User: The target is a bacterial protein containing a DUF4440 domain, and the binder is a 63-residue minibinder.

Target: MNDDIQAVHDLFESLSVAWNHGDGKAYGLCFTLDADYVTFHGEHIIGRHNIADVHQKLWEGVLRGSTLSGKITNLRFIAPDTAIFHAVGVVQLRWHKHAPKKRNSVNTNVAVKQNGKWKIAAFHNCRIQVPSVMHKVMMKLMKP

Starting binder: MSPEDHLADKKRRIAILNPKFNEAMRLAGEAKASGDDSEENRQYIADLEEIIEELADLLLYLI

Modelled complex:
């Protein structure tokens, strides 16, 4: 249990390490062969290779030199070989001096232990959004 | 849309947007390095930087 807690944290760190090197193969290896990856916009990518390829292509342009930072906010084991964890993350682009206030994300992950190694079987991203000023005004006007 | 349809569309958008992003970055870099400190060149750089941010936002929609 304690070793598996650390292994899931190590798995999460491996995502950031691969991202910061722009290494699509290493990034994809953090996922199971048939993993489900849902983008913050709701598009569904299936499989390690497709996950790796999409990210590798982005690291050939906009994501080159970017950093991914984040942390696990919640981790629980639903079976000895299956964990659910939530994480927050932010991508800082190479030409920005500061991490952006927009594009922060929260994600839910199902991790599984296969052949002694933890990998992500499902990743579901969600962009953290704040209501617009107009939306906040409308919400206040709709209340009694 | 199926996962295959999402992937094909994503690959298509990257293929269109990556060259445009990389070219905008290149042009902005050249203009910054030119030694031209005219108001016209400053505006050109500003316009390119706005385009770069819009292209980055579009590409980041893919993750």
């Amino acid at each position: 249990m304690n070793d598996d807690i650390q292994a899931v944290h190590d798995l999460f760190e491996s995502l950031s390490v691969a991202w910061n090197h722009g290494d699509g193969k290493a990034y994809g290896l953090c996922f199971t062969l048939d993993a489900d990856y849902v983008t913050f916009h709701g598009e569904h990518i299936i499989g390690r290779h497709n996950i790796a390829d999409v990210h590798q292509k982005l690291w050939e342009g906009v994501l080159r030199g970017s950093t991914l930072s984040g942390k696990i906010t919640n981790l629980r084991f639903i079976a000895p070989d299956t964990a659910i964890f939530h994480a927050v993350g932010v991508v800082q682009l190479r030409w920005h001096k500061h991490a952006p206030k927009k594009r922060n994300s929260v994600n839910t992950n199902v991790a599984v232990k296969q052949n002694g190694k933890w990998k992500i079987a499902a990743f579901h991203n969600c962009r953290i959004q704040v209501p617009s000023v107009m939306h906040k005004v409308m919400m206040k006007l709709m209340k009694p | 849309m199926s996962p295959e349809d999402h992937l094909a569309d994503k690959k298509r958008r990257i293929a269109i947007l990556n060259p445009k992003f990389n070219e905008a970055m290149r042009l902005a870099g050249e203009a910054k390095a030119s030694g031209d400190d005219s108001e016209e060149n400053r505006q050109y750089i500003a316009d390119l930087e706005e385009i770069i941010e819009e292209l980055a936002d579009l590409l980041l929609y893919l993750i």

What is the site like?

Advisor: The binder's two helices lie against a target surface combining nonpolar residues, such as Leu58, Val62 and Trp95, with charged ones, such as Glu43 and Arg103. All structures and binding effects here are computed, not measured. Each round makes replacements in the reference, the best binder so far.

User: Does binding rise after Leu60 to Ile and Tyr61 to Phe?

Advisor: No, predicted binding stays flat, so the reference stands. Ile60 trades the target's Leu63 for Val62, while Phe61 still rests against target Phe40 and His41. The tyrosine hydroxyl seems dispensable.

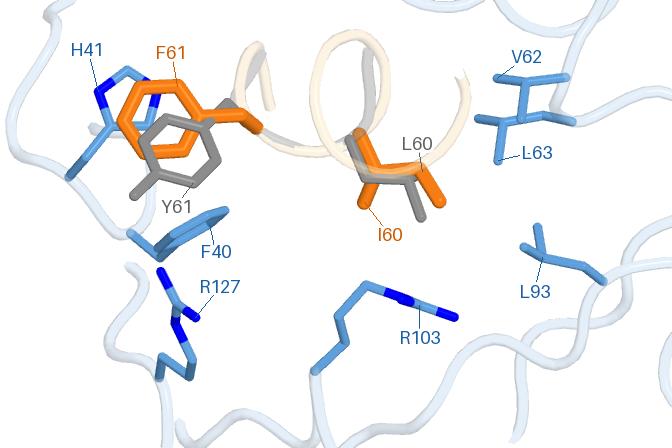
Leu60 to Ile and Tyr61 to Phe near target Phe40, His41 and Leu93, with old side chains gray, new ones orange and target residues blue. Here and below, any dashes link polar atoms that lie close in one sampled model; the text counts only contacts that most of the models share.

User: With Lys11 to Leu and Ala28 to Phe, does the binder hold more tightly?

Advisor: Yes, it is predicted to, and this becomes the reference. Lys11 only grazed the target's Asp53, whereas Leu11 lies against its Val54 and Lys57. Position 28 makes no lasting contact either way, so added nonpolar packing at 11 is a plausible cause, though untested alone.

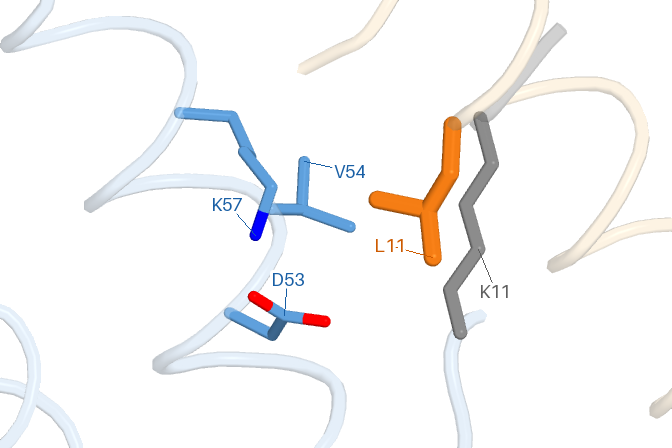
Lys11 to Leu beside target Asp53, Val54 and Lys57.

User: Does Ile14 to Tyr with Glu53 to Ala outperform the reference?

Advisor: No, it underperforms badly in prediction, and no reliable bound arrangement emerges. Ile14 sat against target Lys57 and Leu58, where tyrosine may be too bulky. Alanine also cannot reproduce Glu53's hydrogen bonds to target Trp95 and His96 or its salt bridge to Arg103.

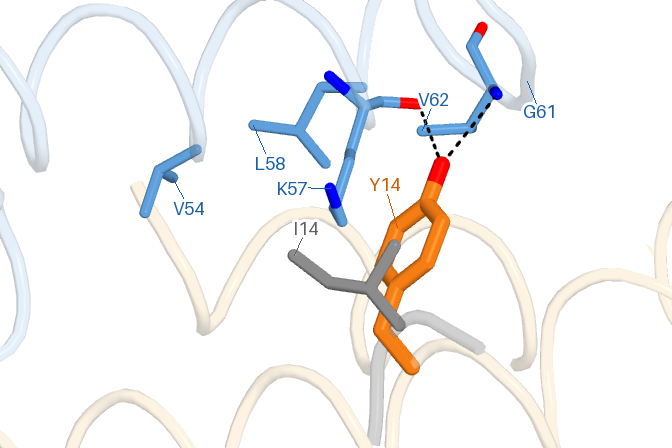
Ile14 to Tyr near target Lys57 and Leu58.

User: Are Phe21 to Ala and Tyr61 to Ile likely to hurt the interaction?

Advisor: Yes, the model expects them to. Phe21 covered target Gly61, Val62 and Trp95, but alanine just brushes Val62. Ile61 still meets target Phe40 and His41, though a backbone hydrogen bond goes. The missing ring at 21 is the likelier culprit.

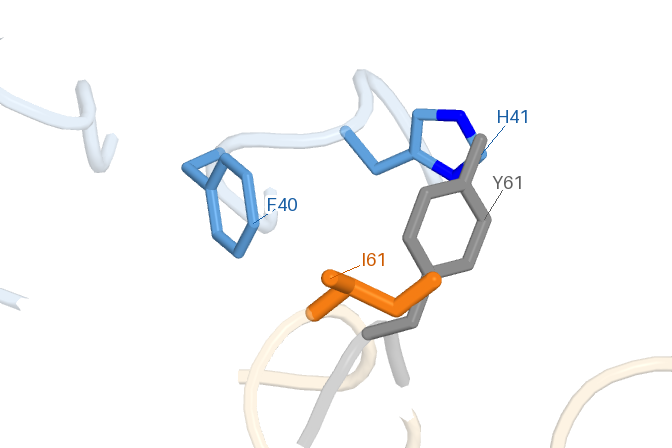
Tyr61 to Ile beside target Phe40 and His41.

User: Is Glu53 to Gln with Ala56 to Phe harmful?

Advisor: Yes, it is predicted to be very harmful, leaving the binder's placement uncertain. Glutamine lacks the charge that paired with target Arg103, and phenylalanine may not fit where little Ala56 nestled against target Trp95.

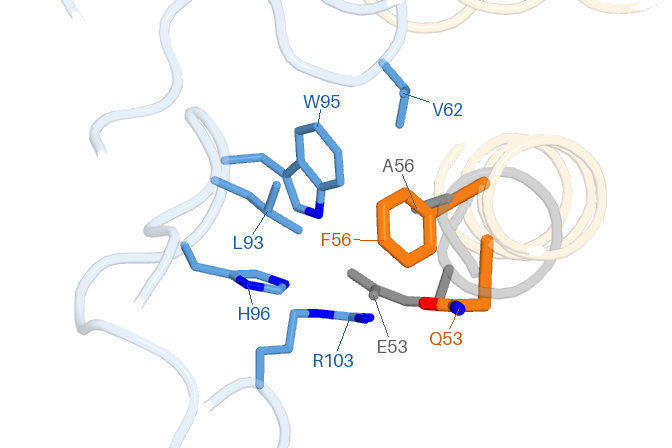
Ala56 to Phe and Glu53 to Gln near target Trp95, His96 and Arg103.

User: Imagine only Phe21 to Met and Ile63 to Arg. How would affinity compare?

Advisor: Computed affinity is lower than the reference's. Met21 keeps the target's Val62 but loses its Gly61 and Trp95. Arg63 gives up contact with target His55 and a backbone hydrogen bond to Asn125, and brings a charge beside Trp19 and Leu58, which may be unwelcome.

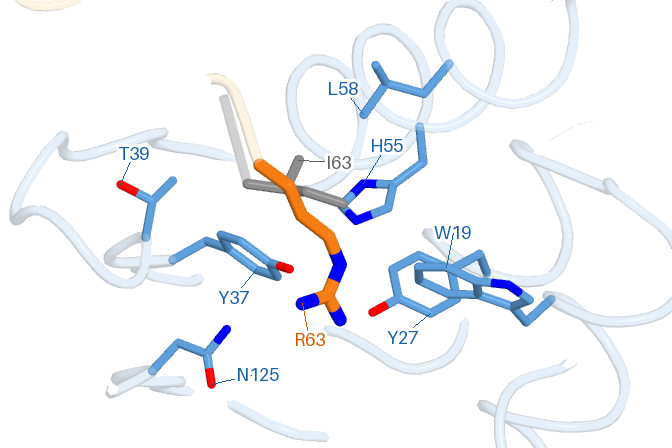
Ile63 to Arg near target Trp19, His55, Leu58 and Asn125.

User: Does binding rise after Asn18 to Tyr and Leu59 to Tyr?

Advisor: No, predicted binding falls steeply, with no dependable model of the complex. Asn18 hydrogen-bonded to the backbone of target Lys57, and Leu59 fitted against target Leu58 and Val62. Large rings may crowd this stretch.

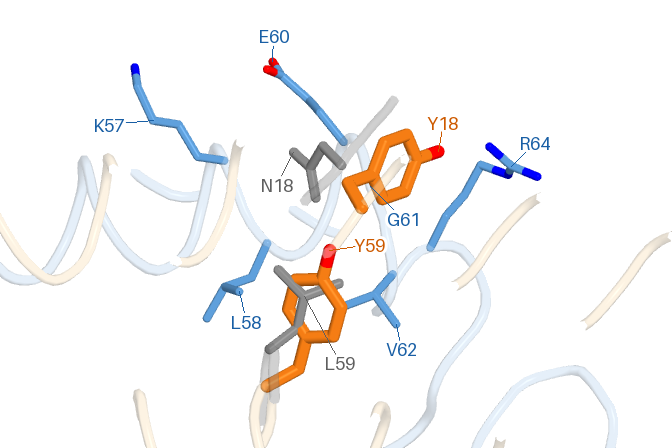
Asn18 to Tyr and Leu59 to Tyr near target Lys57, Leu58 and Val62.

User: Do Ile14 to Tyr and Asp57 to Met give tighter binding?

Advisor: No, modelled binding is much weaker. Tyr14 retains target Lys57 and Leu58 and adds a hydrogen bond, but the binder's Lys10 and Leu11 come off target Val54. Met57 forfeits salt bridges to target Lys102 and Arg103. Both displaced packing and lost charge could contribute.

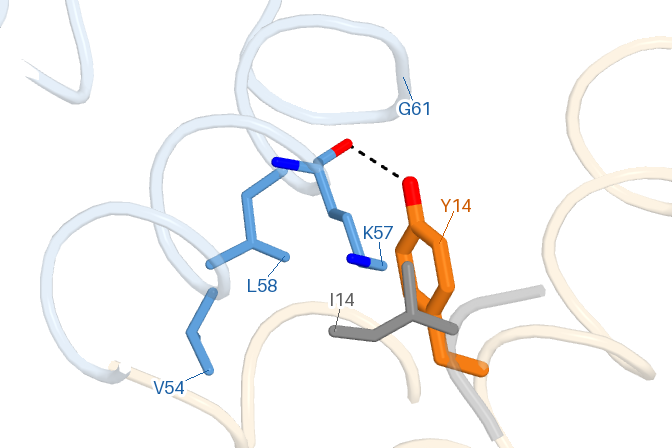
Ile14 to Tyr near target Val54, Lys57 and Leu58.

User: Does Asp5 to Glu with Leu62 to Gln outperform the reference?

Advisor: Yes, it does in prediction, and it becomes the reference. Position 5 has no stable target contact before or after. Leu62 skimmed target Thr39, and Gln62 also skims Glu43, Ile45 and Val54. Such faint contacts do not explain the gain.

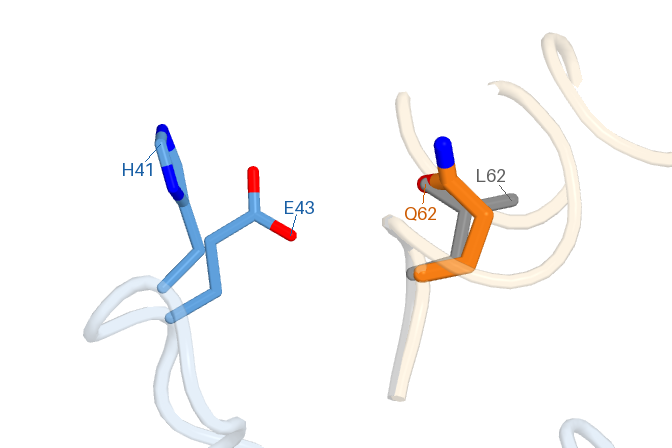
Leu62 to Gln near target His41 and Glu43.

User: Would Leu7 to Met and Phe21 to Leu hurt?

Advisor: Yes, the predicted loss is large. Met7 keeps target Asn50 and adds Val54. Leu21, however, loses target Gly61, and neighboring Asn22 loses its hydrogen bond to the backbone of target Glu60. A flat ring may seat this region better.

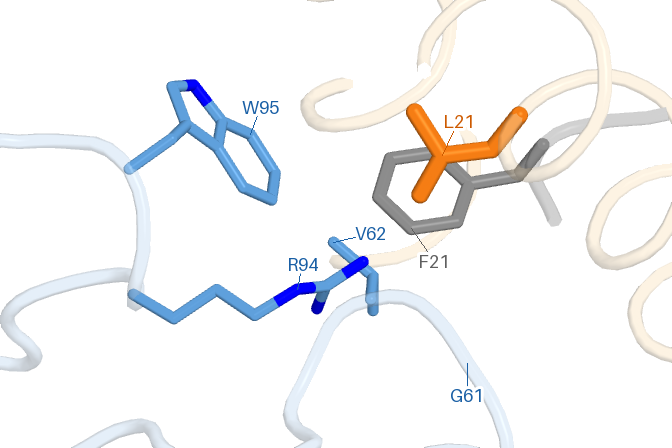
Phe21 to Leu near target Gly61, Val62 and Trp95.

User: Is Leu7 to Gly with Glu53 to Met harmful?

Advisor: Yes, severely so in the model. Gly7 no longer reaches target Asn50, and glycine tends to destabilize helices. Met53 lies against target Trp95 and His96 without glutamate's hydrogen bonds, so packing alone may be a poor substitute.

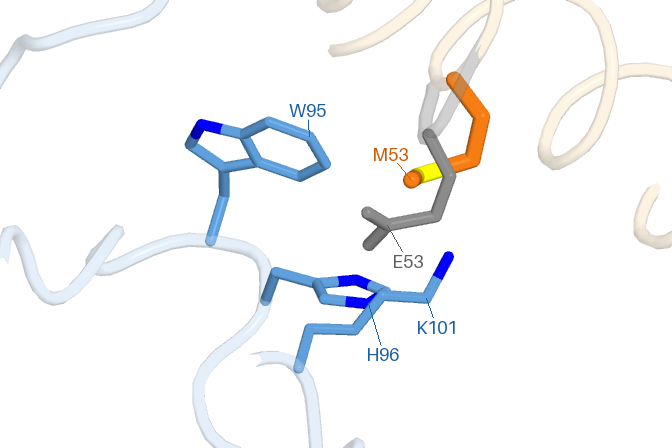
Glu53 to Met beside target Trp95 and His96.

User: How would affinity compare with just Lys10 to Gln and Leu11 to Gln?

Advisor: Expected affinity is lower. Gln10 loses the salt bridge to target Glu43 and the contact with Ile45. Gln11 leaves target Val54 for Lys57 and a hydrogen bond to Asp53, which apparently does not compensate.

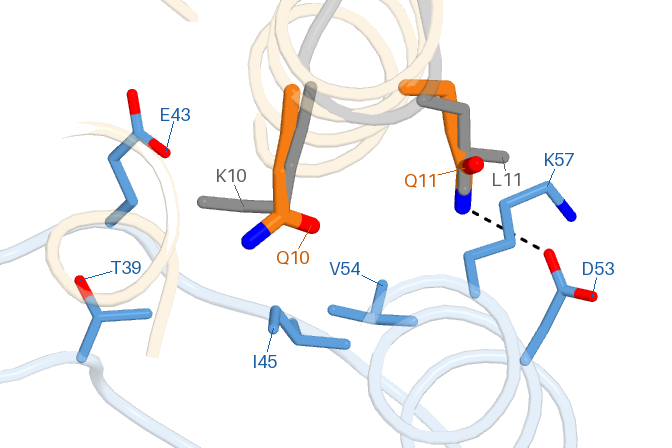
Lys10 to Gln and Leu11 to Gln near target Glu43, Asp53 and Val54.

User: Does binding rise after Leu11 to Phe and Phe21 to Asp?

Advisor: No, it is predicted to fall sharply, and the binder finds no convincing position. Aspartate would put a charge where Phe21 covered the target's Val62 and Trp95, probably at a cost. Phe11 might also overfill leucine's place on target Val54.

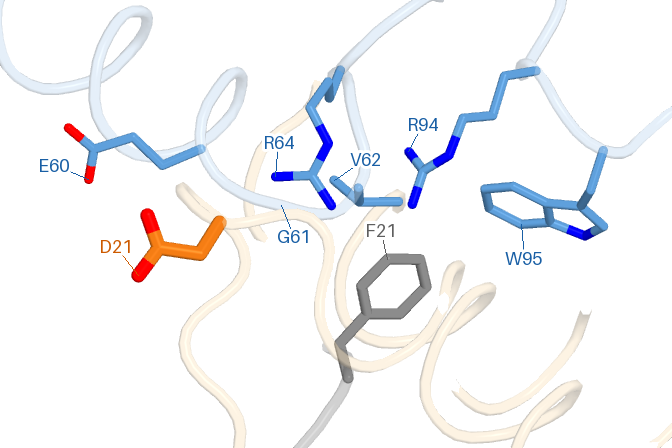
Phe21 to Asp, overlaid on the earlier design's pose, near target Gly61, Val62 and Trp95.

User: Do Glu53 to Leu and Ile63 to Leu tighten binding?

Advisor: No, computed binding is weaker. Leu53 cannot form glutamate's hydrogen bonds and hardly reaches target Trp95. The binder's Leu63 gains nonpolar neighbors, including target Trp19 and Phe40, but loses His55 and a backbone hydrogen bond to Tyr37. The polar losses may outweigh the new packing.

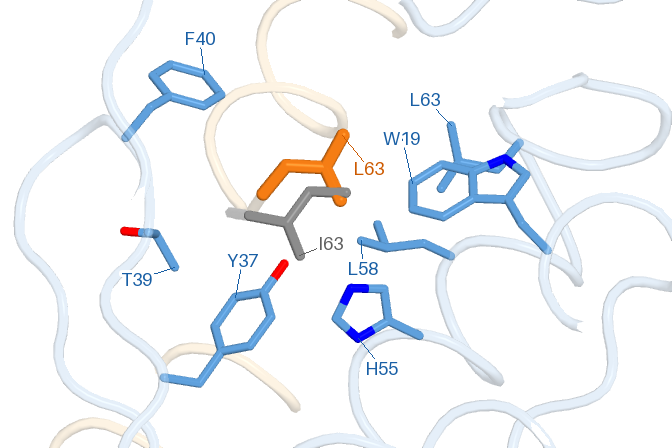
Ile63 to Leu near target Trp19, Tyr37, Phe40 and Leu58.

User: Does His6 to Gln with Tyr61 to Ala outperform the reference?

Advisor: Yes, it is predicted to, and it takes over as the reference. His6 had no persistent contact, whereas Gln6 rests on target Glu43 and hydrogen-bonds to the backbone of His44. Ala61 still touches target Phe40 and His41, and the binder's Ile63 regains its backbone hydrogen bond to target Asn125. Either replacement could be responsible.

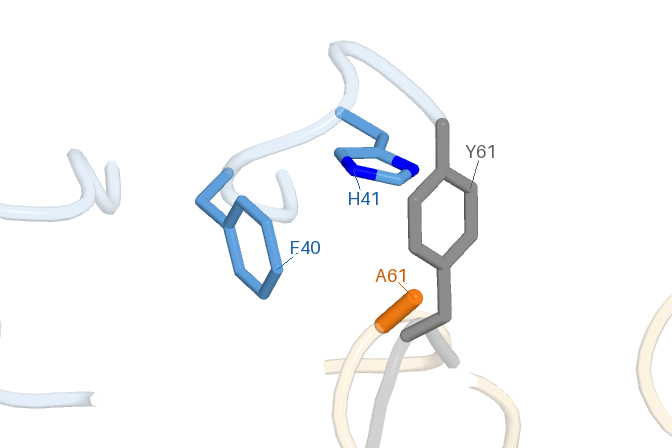
Tyr61 to Ala beside target Phe40 and His41.

User: Are Phe21 to Leu and Leu59 to Gln likely to hurt?

Advisor: Yes, the prediction worsens. Leu21 this time loses target Trp95. Gln59 gains a hydrogen bond to the backbone of target Val62 but leaves Leu58, and the binder's Gln6 loses its contacts. Thinner nonpolar coverage may be the cause.

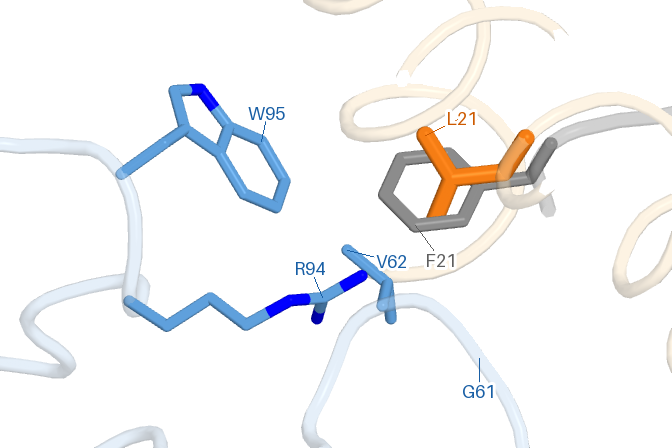
Phe21 to Leu near target Gly61, Val62 and Trp95.

User: Which design is best overall?

Advisor: The one from round 15, with a confidently modelled interface and far better predicted binding than the start. It carries Asp5 to Glu, His6 to Gln, Lys11 to Leu, Ala28 to Phe, Tyr61 to Ala and Leu62 to Gln.

Final binder: MSPEEQLADKLRRIAILNPKFNEAMRLFGEAKASGDDSEENRQYIADLEEIIEELADLLLAQI

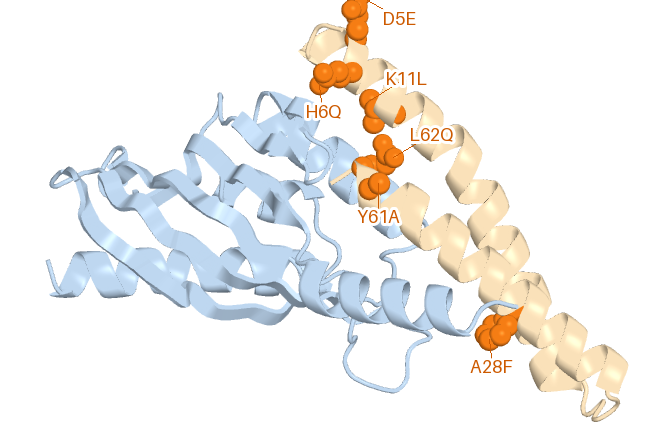
The final complex, with the target pale blue, the binder pale orange and side chains that differ from the start as orange spheres.

User: What does this target want from a binder?

Advisor: Replacements came in pairs, so single-position preferences are inferences. The predictions favor Phe21 over the target's Gly61, Val62 and Trp95, and Glu53 beside its Trp95, His96 and Arg103. Every variant altering either fared worse.

They also favor medium-sized nonpolar side chains at binder positions 11, 14, 59 and 63, along target Val54 to Val62, and a small one at 56. Lys10 and Asp57 supply charges complementary to target Glu43 and Arg103, while Gln6 and Asn18 offer hydrogen bonds to the target backbone. Position 61 needs no ring.

The predictions argue against bulky aromatics at 14, 18, 56 and 59, glycine at 7, charge at 21 or 63, and trading salt bridges or nonpolar packing for a new hydrogen bond.